# Nanobody mutations at the surface of a Pseudomonas RNA-directed DNA polymerase

The target is an RNA-directed DNA polymerase from Pseudomonas, possibly a single domain of it.

Target sequence: MSLGRLRDRLRGLLRRARGCKMANVIERINPVLRGWAGYFKLSQSKRPLEELDGWVRHKLRCVVWRQWKQPATRVRNLMRLGLSEARASKSASNGRGPWWNSGAAHMNQALPKKLWDRLGLVSILDAINRLSRIT

Starting nanobody, numbered sequentially rather than by an antibody scheme: QVQLQESGGGLVQPGGSLRLSCAASGFSVDGGYMSWVRQAPGEGREWVSSIVPALGFTWYADSVKGRFTIARDNVKNTLYLLMDSLKSDDTAVYYCAKAKSAAGYDEYAYWGQGTQVTVSS

Predicted starting complex, target first:
Amino acid sequence: MSLGRLRDRLRGLLRRARGCKMANVIERINPVLRGWAGYFKLSQSKRPLEELDGWVRHKLRCVVWRQWKQPATRVRNLMRLGLSEARASKSASNGRGPWWNSGAAHMNQALPKKLWDRLGLVSILDAINRLSRIT
Amino acid sequence: QVQLQESGGGLVQPGGSLRLSCAASGFSVDGGYMSWVRQAPGEGREWVSSIVPALGFTWYADSVKGRFTIARDNVKNTLYLLMDSLKSDDTAVYYCAKAKSAAGYDEYAYWGQGTQVTVSS
Repeated sequence: MSLGRLRDRLRGLLRRARGCKMANVIERINPVLRGWAGYFKLSQSKRPLEELDGWVRHKLRCVVWRQWKQPATRVRNLMRLGLSEARASKSASNGRGPWWNSGAAHMNQALPKKLWDRLGLVSILDAINRLSRIT
Repeated sequence: QVQLQESGGGLVQPGGSLRLSCAASGFSVDGGYMSWVRQAPGEGREWVSSIVPALGFTWYADSVKGRFTIARDNVKNTLYLLMDSLKSDDTAVYYCAKAKSAAGYDEYAYWGQGTQVTVSS
């Protein structure tokens, strides 16, 4: 089973979760991520798993950016998440699309890996590292 | 100075309801990551629920999911925990807690004094 098939399955789940609260989205994808962590626990290569974990977070940031919709809402929420007003204003009105913004510095700063971890998002790489320590 | 004060606890019968309040000062409940945490006698602290307003995110421990609702009132600057269908296992001191950073990814730095909830017949 390939990482391409995992991405396709996650895309399907994320499409079905459109319009859902982020908590429900995380609940839907976590079982898939946990199952794949168990499958990949003997993997010698970390980079494809790091890229997949990053891709999942990028997709979730894109959902968030789209949910905010308007520049004023984006400014307010970026500031709630720790950006200065100047950076939030510049970022919210840059004329770029949701995928570009979700991969840009302002959204990575606002919604870093540690925040996703605290919200309970499974990281495949972190789960594999934990399984290796237990065994 | 950040301060948190819980209220609304009390004695209630199984199946009953309570609304806990956490009055906040020194910051806005509209921003950042806030949580409810409980501690039963002789036990460690157990996370109950969290809210992240920027994401529209509310999250619950499995033990309370479907029975408890976290909410906020920006005018009163207050965090709430609405508890329905209470069980004896819900008996604990309930705390509201806030992380130091606005994004909420660090350890909880600020805690209230707690409010006692007792569920017994």

All structures and binding effects here are computed estimates, and none has been tested experimentally.

## The CDR loops against the target's helices

Candidate 1 makes two mutations, G56D in CDR2 and A102M in CDR3. Binder Gly56 only grazes target Lys21, and Ala102 sits at the fringe of target Arg80 and Gly82. Assume both are introduced. Is binding predicted to drop?

Result: No, it is predicted to rise, and this candidate becomes the parent sequence, the best so far and the base for further mutations. Met102 rests against target Leu81 and Leu115, Asp56 still only grazes Lys21, and binder Tyr105 leaves target Pro112. Methionine plausibly covers nonpolar surface beyond alanine's reach, but neither mutation is tested alone.

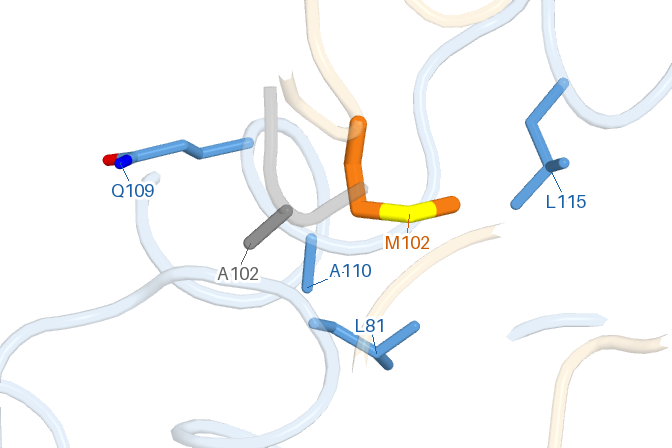
A102M near target Leu81 and Leu115, with the old binder laid onto the new pose, the old side chain gray, the new one orange and target residues blue. These views use one predicted model apiece and draw its polar contacts as dashes; only those that persist from model to model count as bonds in the text.

Candidate 2 carries D106L in CDR3, where the parent's Asp106 has no lasting contact with the target. Does the binder attach better than before?

Result: No, predicted binding is about as before, and the parent sequence stays. Leu106 lies against target Lys114 and Leu115 and forms a backbone hydrogen bond to target Arg118, while binder Tyr33 loses Leu115. The gains and the loss may cancel.

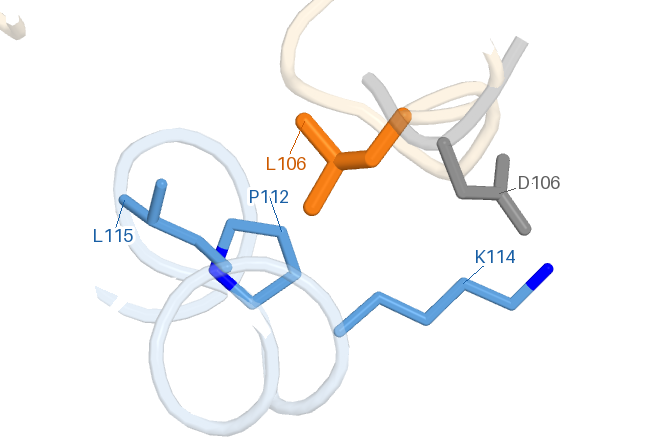
D106L beside target Pro112, Lys114 and Leu115.

Candidate 3 pairs G32Q with Y33R in CDR1. Binder Gly32 shares a backbone-to-backbone hydrogen bond with target Arg80, and Tyr33 leans on target Leu115 and Arg118. Does the pair raise, lower or preserve binding?

Result: It lowers predicted binding and is set aside. Gln32 holds no steady contact, and Arg33 brings a positive charge close to target Arg118. The missing hydrogen bond, lost aromatic packing and charge repulsion could each contribute.

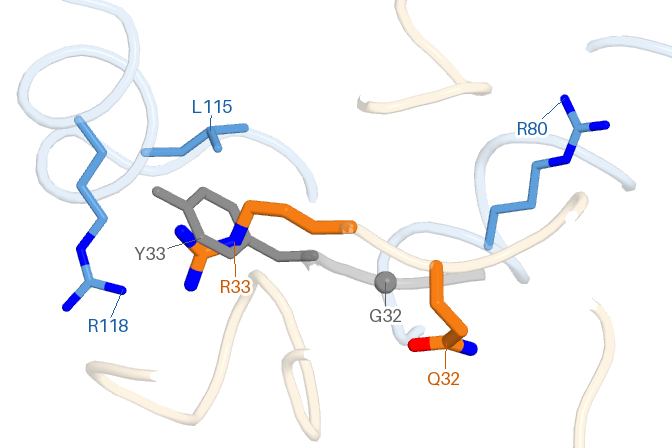
G32Q and Y33R with target Arg80, Leu115 and Arg118.

## CDR2 and the hydrophobic surface

Candidate 4 combines G31P in CDR1 with L55I in CDR2. Binder Gly31 brushes target Arg80, while Leu55 nestles against target Val64 and Leu111. What is the verdict: tighter, looser or the same binding?

Result: The same, by prediction, so neither mutation is kept. Pro31 skims target Arg80 and Leu81, and Ile55 retains Val64 but loses Leu111. Binder Asp30 also loses its backbone hydrogen bond to Arg80. Isoleucine may be tolerated because it matches leucine in size and hydrophobicity.

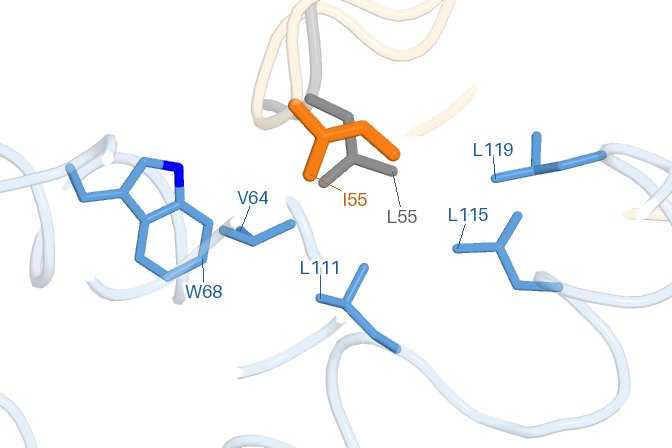
L55I among target Val64, Trp68, Leu111, Leu115 and Leu119.

Candidate 5 carries F57L. In CDR2, the Phe57 ring covers a nonpolar patch formed by target Met22, Ala23, Ile26 and Leu119. What happens to binding with leucine there?

Result: Binding is predicted to deteriorate, and Phe57 stays. Leu57 reaches only Leu119. Both side chains are hydrophobic, so the likely difference is shape: a broad ring can bridge helical segments that leucine cannot fully span.

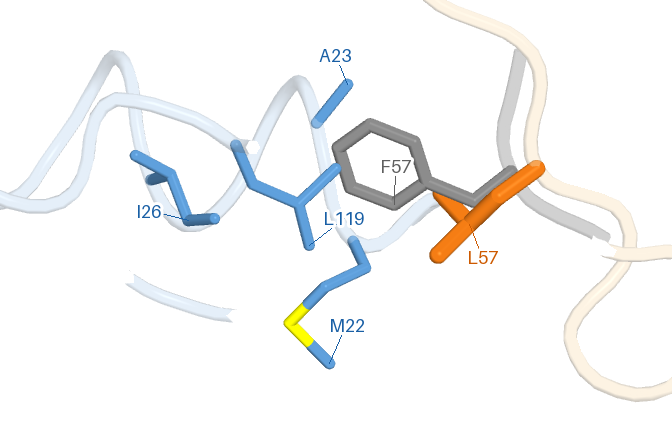
F57L against target Met22, Ala23, Ile26 and Leu119.

Candidate 6 joins G32Y in CDR1 to D56W in CDR2. Binder Gly32 bonds to the backbone of target Arg80, and Asp56 makes only glancing contact with target Lys21. Suppose both are introduced. Is binding predicted to drop?

Result: Yes, it is predicted to drop sharply, and the pair is discarded. The model finds no reliable placement for the binder, so no new contacts can be read. Either large ring might crowd the interface, and position 32 may need glycine's backbone freedom.

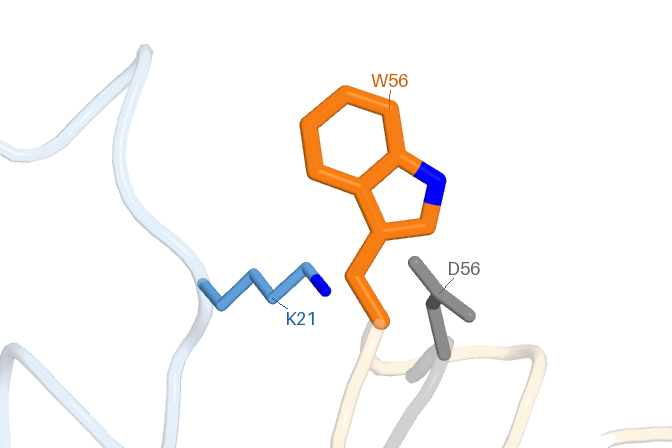
D56W near target Lys21.

Candidate 7 carries L55F, replacing the CDR2 leucine that contacts target Val64 and Leu111. Can you say whether the binder now attaches better?

Result: No, it is predicted to attach far less well, and Leu55 stays. No dependable binding pose emerges. Since the candidate with isoleucine holds level, a reasonable inference is that this site accepts a medium aliphatic side chain but lacks room for a rigid ring.

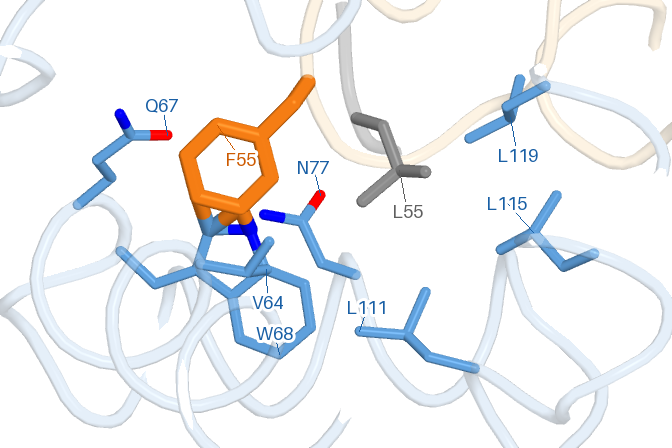
L55F with nearby target residues, including Val64, Trp68 and Leu111.

Candidate 8 carries L55W, at the same binder leucine beside target Val64 and Leu111. Consider tryptophan here. Does it raise, lower or preserve binding?

Result: It greatly lowers predicted binding and is not kept. Again the binder has no trustworthy placement. Tryptophan is larger than phenylalanine, so the outcome supports a size limit at position 55.

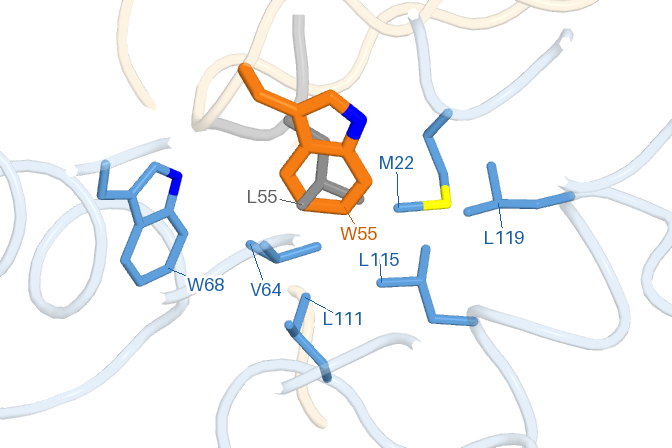
L55W with surrounding target residues, including Met22, Val64, Trp68 and Leu111.

## From target Arg80 across to Arg118

Candidate 9 carries G31H in CDR1, where Gly31 makes only slight contact with target Arg80. Is your verdict tighter, looser or the same binding?

Result: Tighter, by prediction, and this becomes the parent sequence. His31 lies against Arg80. Elsewhere, binder Asp56 gains a salt bridge to target Lys21, and binder Glu107 gains packing and a salt bridge with target Arg118. The benefit may come from a small adjustment of the whole interface as much as from the histidine's own contact.

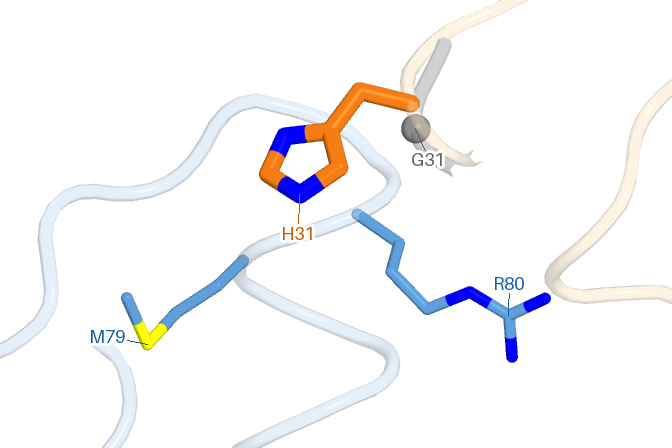
G31H beside target Met79 and Arg80.

Candidate 10 combines D30G in CDR1 with E107R in CDR3. Binder Asp30 holds target Arg80 through packing, a salt bridge and a backbone hydrogen bond, while Glu107 packs and pairs its charge with target Arg118. What happens to binding when the binder carries both?

Result: Binding is expected to deteriorate, so the parent sequence stands. Gly30 hardly reaches Arg80. Arg107 still lies against Arg118, now with a like charge, and binder Trp59 loses its hydrogen bond to that residue's backbone. Losing the salt bridges is a plausible cause, though their separate costs are unknown.

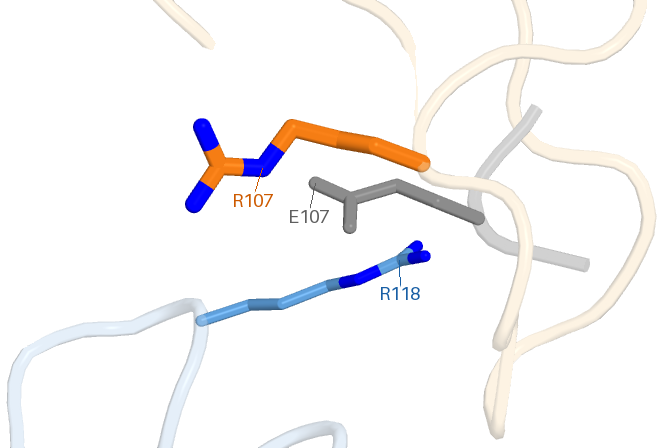
E107R beside target Arg118.

Candidate 11 carries Y105P in CDR3, where the parent's Tyr105 has no stable target contact. Assume proline is introduced. Is binding predicted to drop?

Result: No, it is predicted to stay level, and the mutation is not adopted. Pro105 just brushes target Lys114, and binder Ala103 gains contact with target Pro112. The tyrosine ring appears to contribute little in this parent.

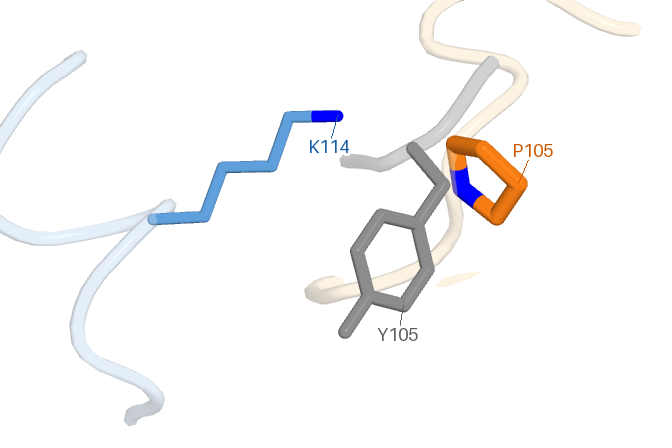
Y105P near target Lys114.

Candidate 12 applies F57L to the parent sequence that now has His31. Binder Phe57 still covers target Met22, Ala23, Ile26 and Leu119. Does the binder attach better after this mutation?

Result: No, it is predicted to attach less well, and Phe57 remains. Leu57 keeps Met22, Ala23 and Leu119 but misses Ile26. Binder Asp56 loses its salt bridge to target Lys21, and binder Glu107 lets go of target Arg118. The same outcome in two backgrounds suggests that the ring fills this patch better.

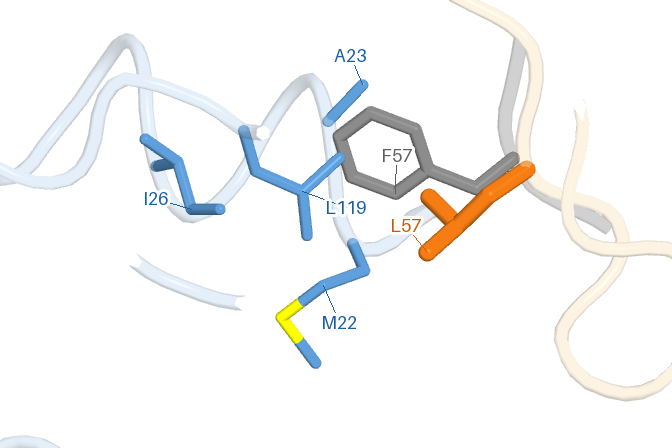
F57L with target Met22, Ala23, Ile26 and Leu119.

Candidate 13 pairs W59D in CDR2 with E107R in CDR3. Binder Trp59 rests on target Arg118 and Leu119 and hydrogen-bonds to the Arg118 backbone. Binder Glu107 lies against the same arginine in a salt bridge. Does the pair raise, lower or preserve binding?

Result: It raises predicted binding, and both mutations enter the parent sequence. Asp59 has no steady contact, Arg107 keeps the packing against Arg118, and binder Phe57 loses target Ile26. In CDR3, however, Ser101 and Met102 gain backbone hydrogen bonds to Arg118, and Ala103 meets target Pro112. Removing the bulky tryptophan may let CDR3 settle around the arginine, although this candidate cannot separate the two mutations.

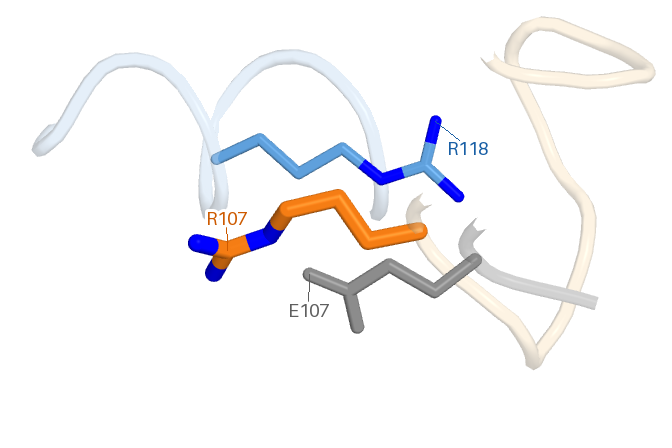
E107R with target Arg118.

## The center and rim of the interface

Candidate 14 carries A54D in CDR2. Binder Ala54 tucks against target Asn77, Arg80 and Leu81, and its backbone hydrogen-bonds to target Trp68. Which verdict fits: tighter, looser or the same binding?

Result: Much looser, by prediction, so Ala54 stays. The model gives no convincing bound arrangement. Despite the nearby positive charge of Arg80, aspartate is probably too large for this snug site, or too costly to strip of water.

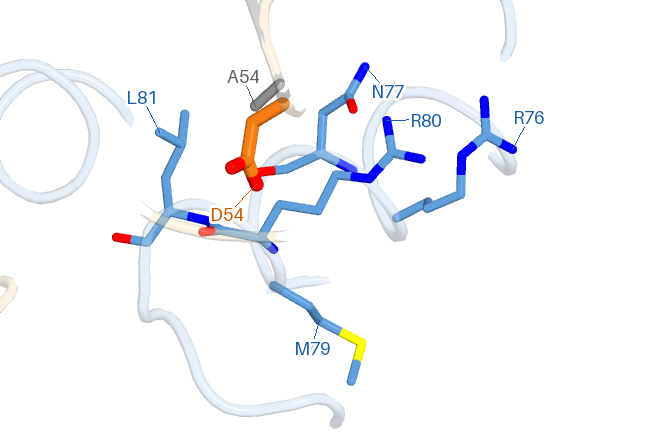
A54D laid onto the earlier design's pose, near target Asn77, Arg80 and Leu81.

Candidate 15 combines H31D in CDR1 with D59W in CDR2. Binder His31 lies against target Arg80, while Asp59 has no persistent partner. What happens to binding with these mutations?

Result: Modeled binding deteriorates, and neither is kept. Asp31 only skims Arg80. Trp59 regains target Arg118 and Leu119, and binder Tyr33 and Phe57 recover target Leu115 and Ile26, respectively. However, binder Ser101 and Met102 lose their backbone bonds to Arg118, and binder Asp56 loses its salt bridge to target Lys21. These polar contacts may be worth more than the recovered packing.

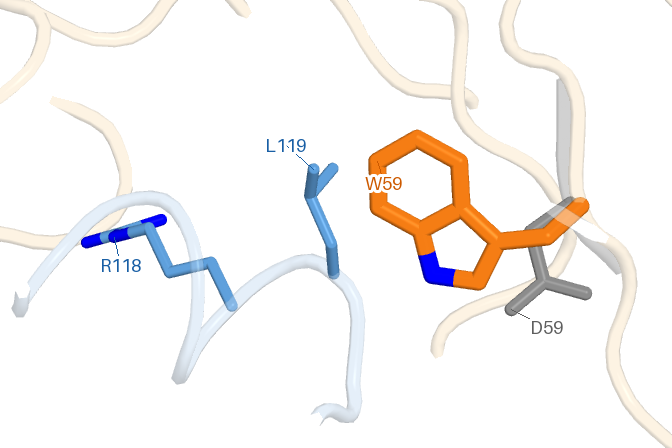
D59W beside target Arg118 and Leu119.

Candidate 16 pairs H31D with Y105P. Binder His31 contacts target Arg80, and Tyr105 in CDR3 just reaches target Lys114. Suppose both are introduced. Is binding predicted to drop?

Result: No, it is predicted to stay level, and the parent sequence is unchanged. Asp31 and Pro105 only brush Arg80 and Lys114, respectively. Histidine's packing seems dispensable in this background, which points to D59W as the likelier source of the loss in candidate 15.

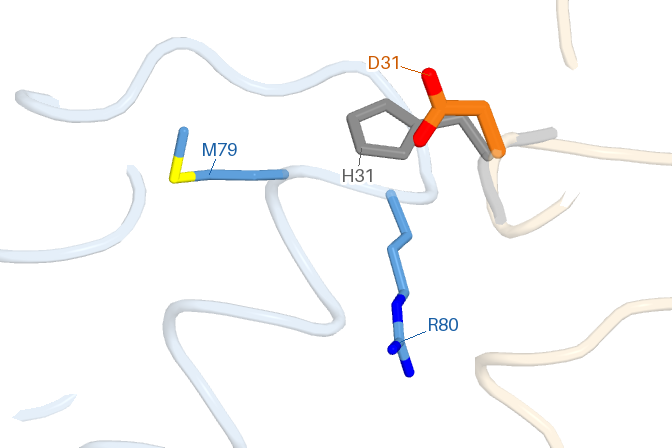
H31D beside target Met79 and Arg80.

Candidate 17 carries Y105P alone, replacing the CDR3 tyrosine that grazes target Lys114. Would you say the binder attaches better than before?

Result: No, predicted attachment is about as before, and Tyr105 stays. Pro105 makes no lasting contact, consistent with a tolerant rim position. Comparison with candidate 16 also suggests that H31D is close to neutral here.

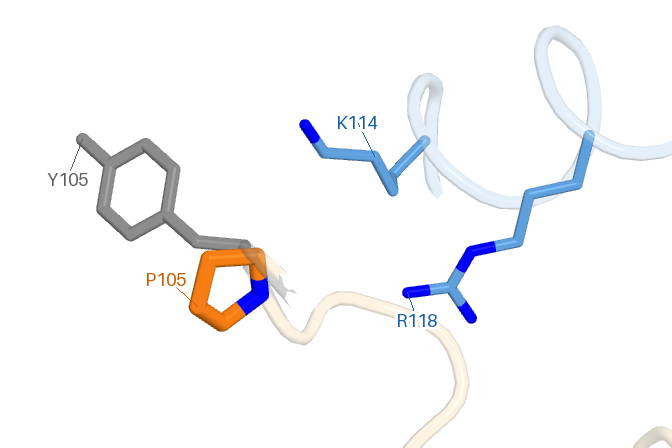
Y105P near target Lys114 and Arg118.

Candidate 18 combines D59W in CDR2 with G104Y in CDR3. Binder Asp59 has no stable contact, while the Gly104 backbone hydrogen-bonds to target Arg118. Do these mutations raise, lower or preserve binding?

Result: They lower predicted binding and are set aside. Trp59 rests on target Arg118 and Leu119 and bonds to the Arg118 backbone, but Tyr104 holds no steady contact. Binder Asp30 gains a backbone bond to target Arg80, and binder Tyr33 gains contacts with target Leu115 and Arg118. Against that, binder Ser101 loses its bond to Arg118, and binder Ala54 loses target Trp68 and Asn77. Either bulky residue may disturb how the loops sit.

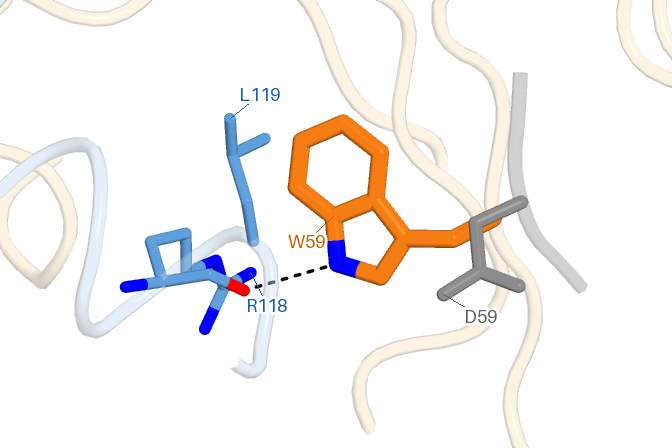
D59W with target Arg118 and Leu119.

## The whole interface

Candidate 13 ranks highest in the series, with predicted binding far better than the starting nanobody's. It carries G31H, G56D, W59D, A102M and E107R.

Final sequence: QVQLQESGGGLVQPGGSLRLSCAASGFSVDHGYMSWVRQAPGEGREWVSSIVPALDFTDYADSVKGRFTIARDNVKNTLYLLMDSLKSDDTAVYYCAKAKSMAGYDRYAYWGQGTQVTVSS

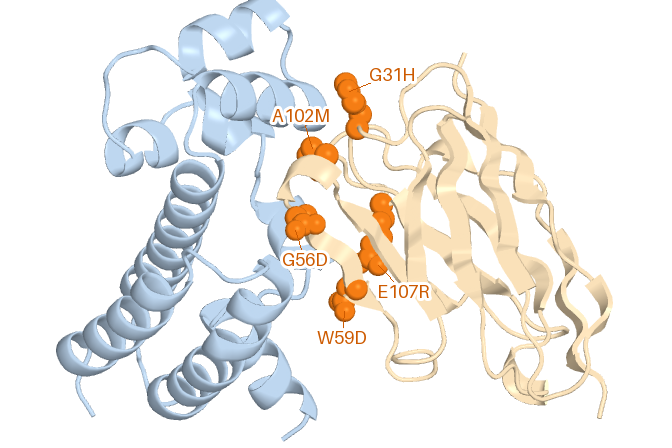
The final complex, with the target pale blue, the binder pale orange and side chains that differ from the start as orange spheres.

The predictions favor a closely fitted hydrophobic center in CDR2. That means a small alanine at 54 beside target Asn77 and Leu81, a medium aliphatic residue at 55 against target Val64, and phenylalanine at 57 across target Met22, Ala23 and Leu119. Binder Met102 extends this surface over target Leu81, Pro112 and Leu115, and binder Asp56 pairs with target Lys21, though their separate contributions are unresolved.

Around that center, the favored designs hold target Arg80 and Arg118. Arg80 meets an acidic side chain at binder position 30 and the backbone of Gly32. At binder position 31, histidine is preferred to glycine, and aspartate appears to serve about as well as histidine. Arg118 is held largely by the CDR3 backbone, an arrangement favored with Asp59, Gly104 and Arg107 together. Binder positions 105 and 106 tolerate the substitutions tried.

The predictions argue most strongly against aspartate at 54, aromatic rings at 55, and large rings at 32 and 56 together. They also disfavor leucine at 57, the pairs G32Q with Y33R and D30G with E107R, and both combinations that return tryptophan to 59 once Arg107 is present.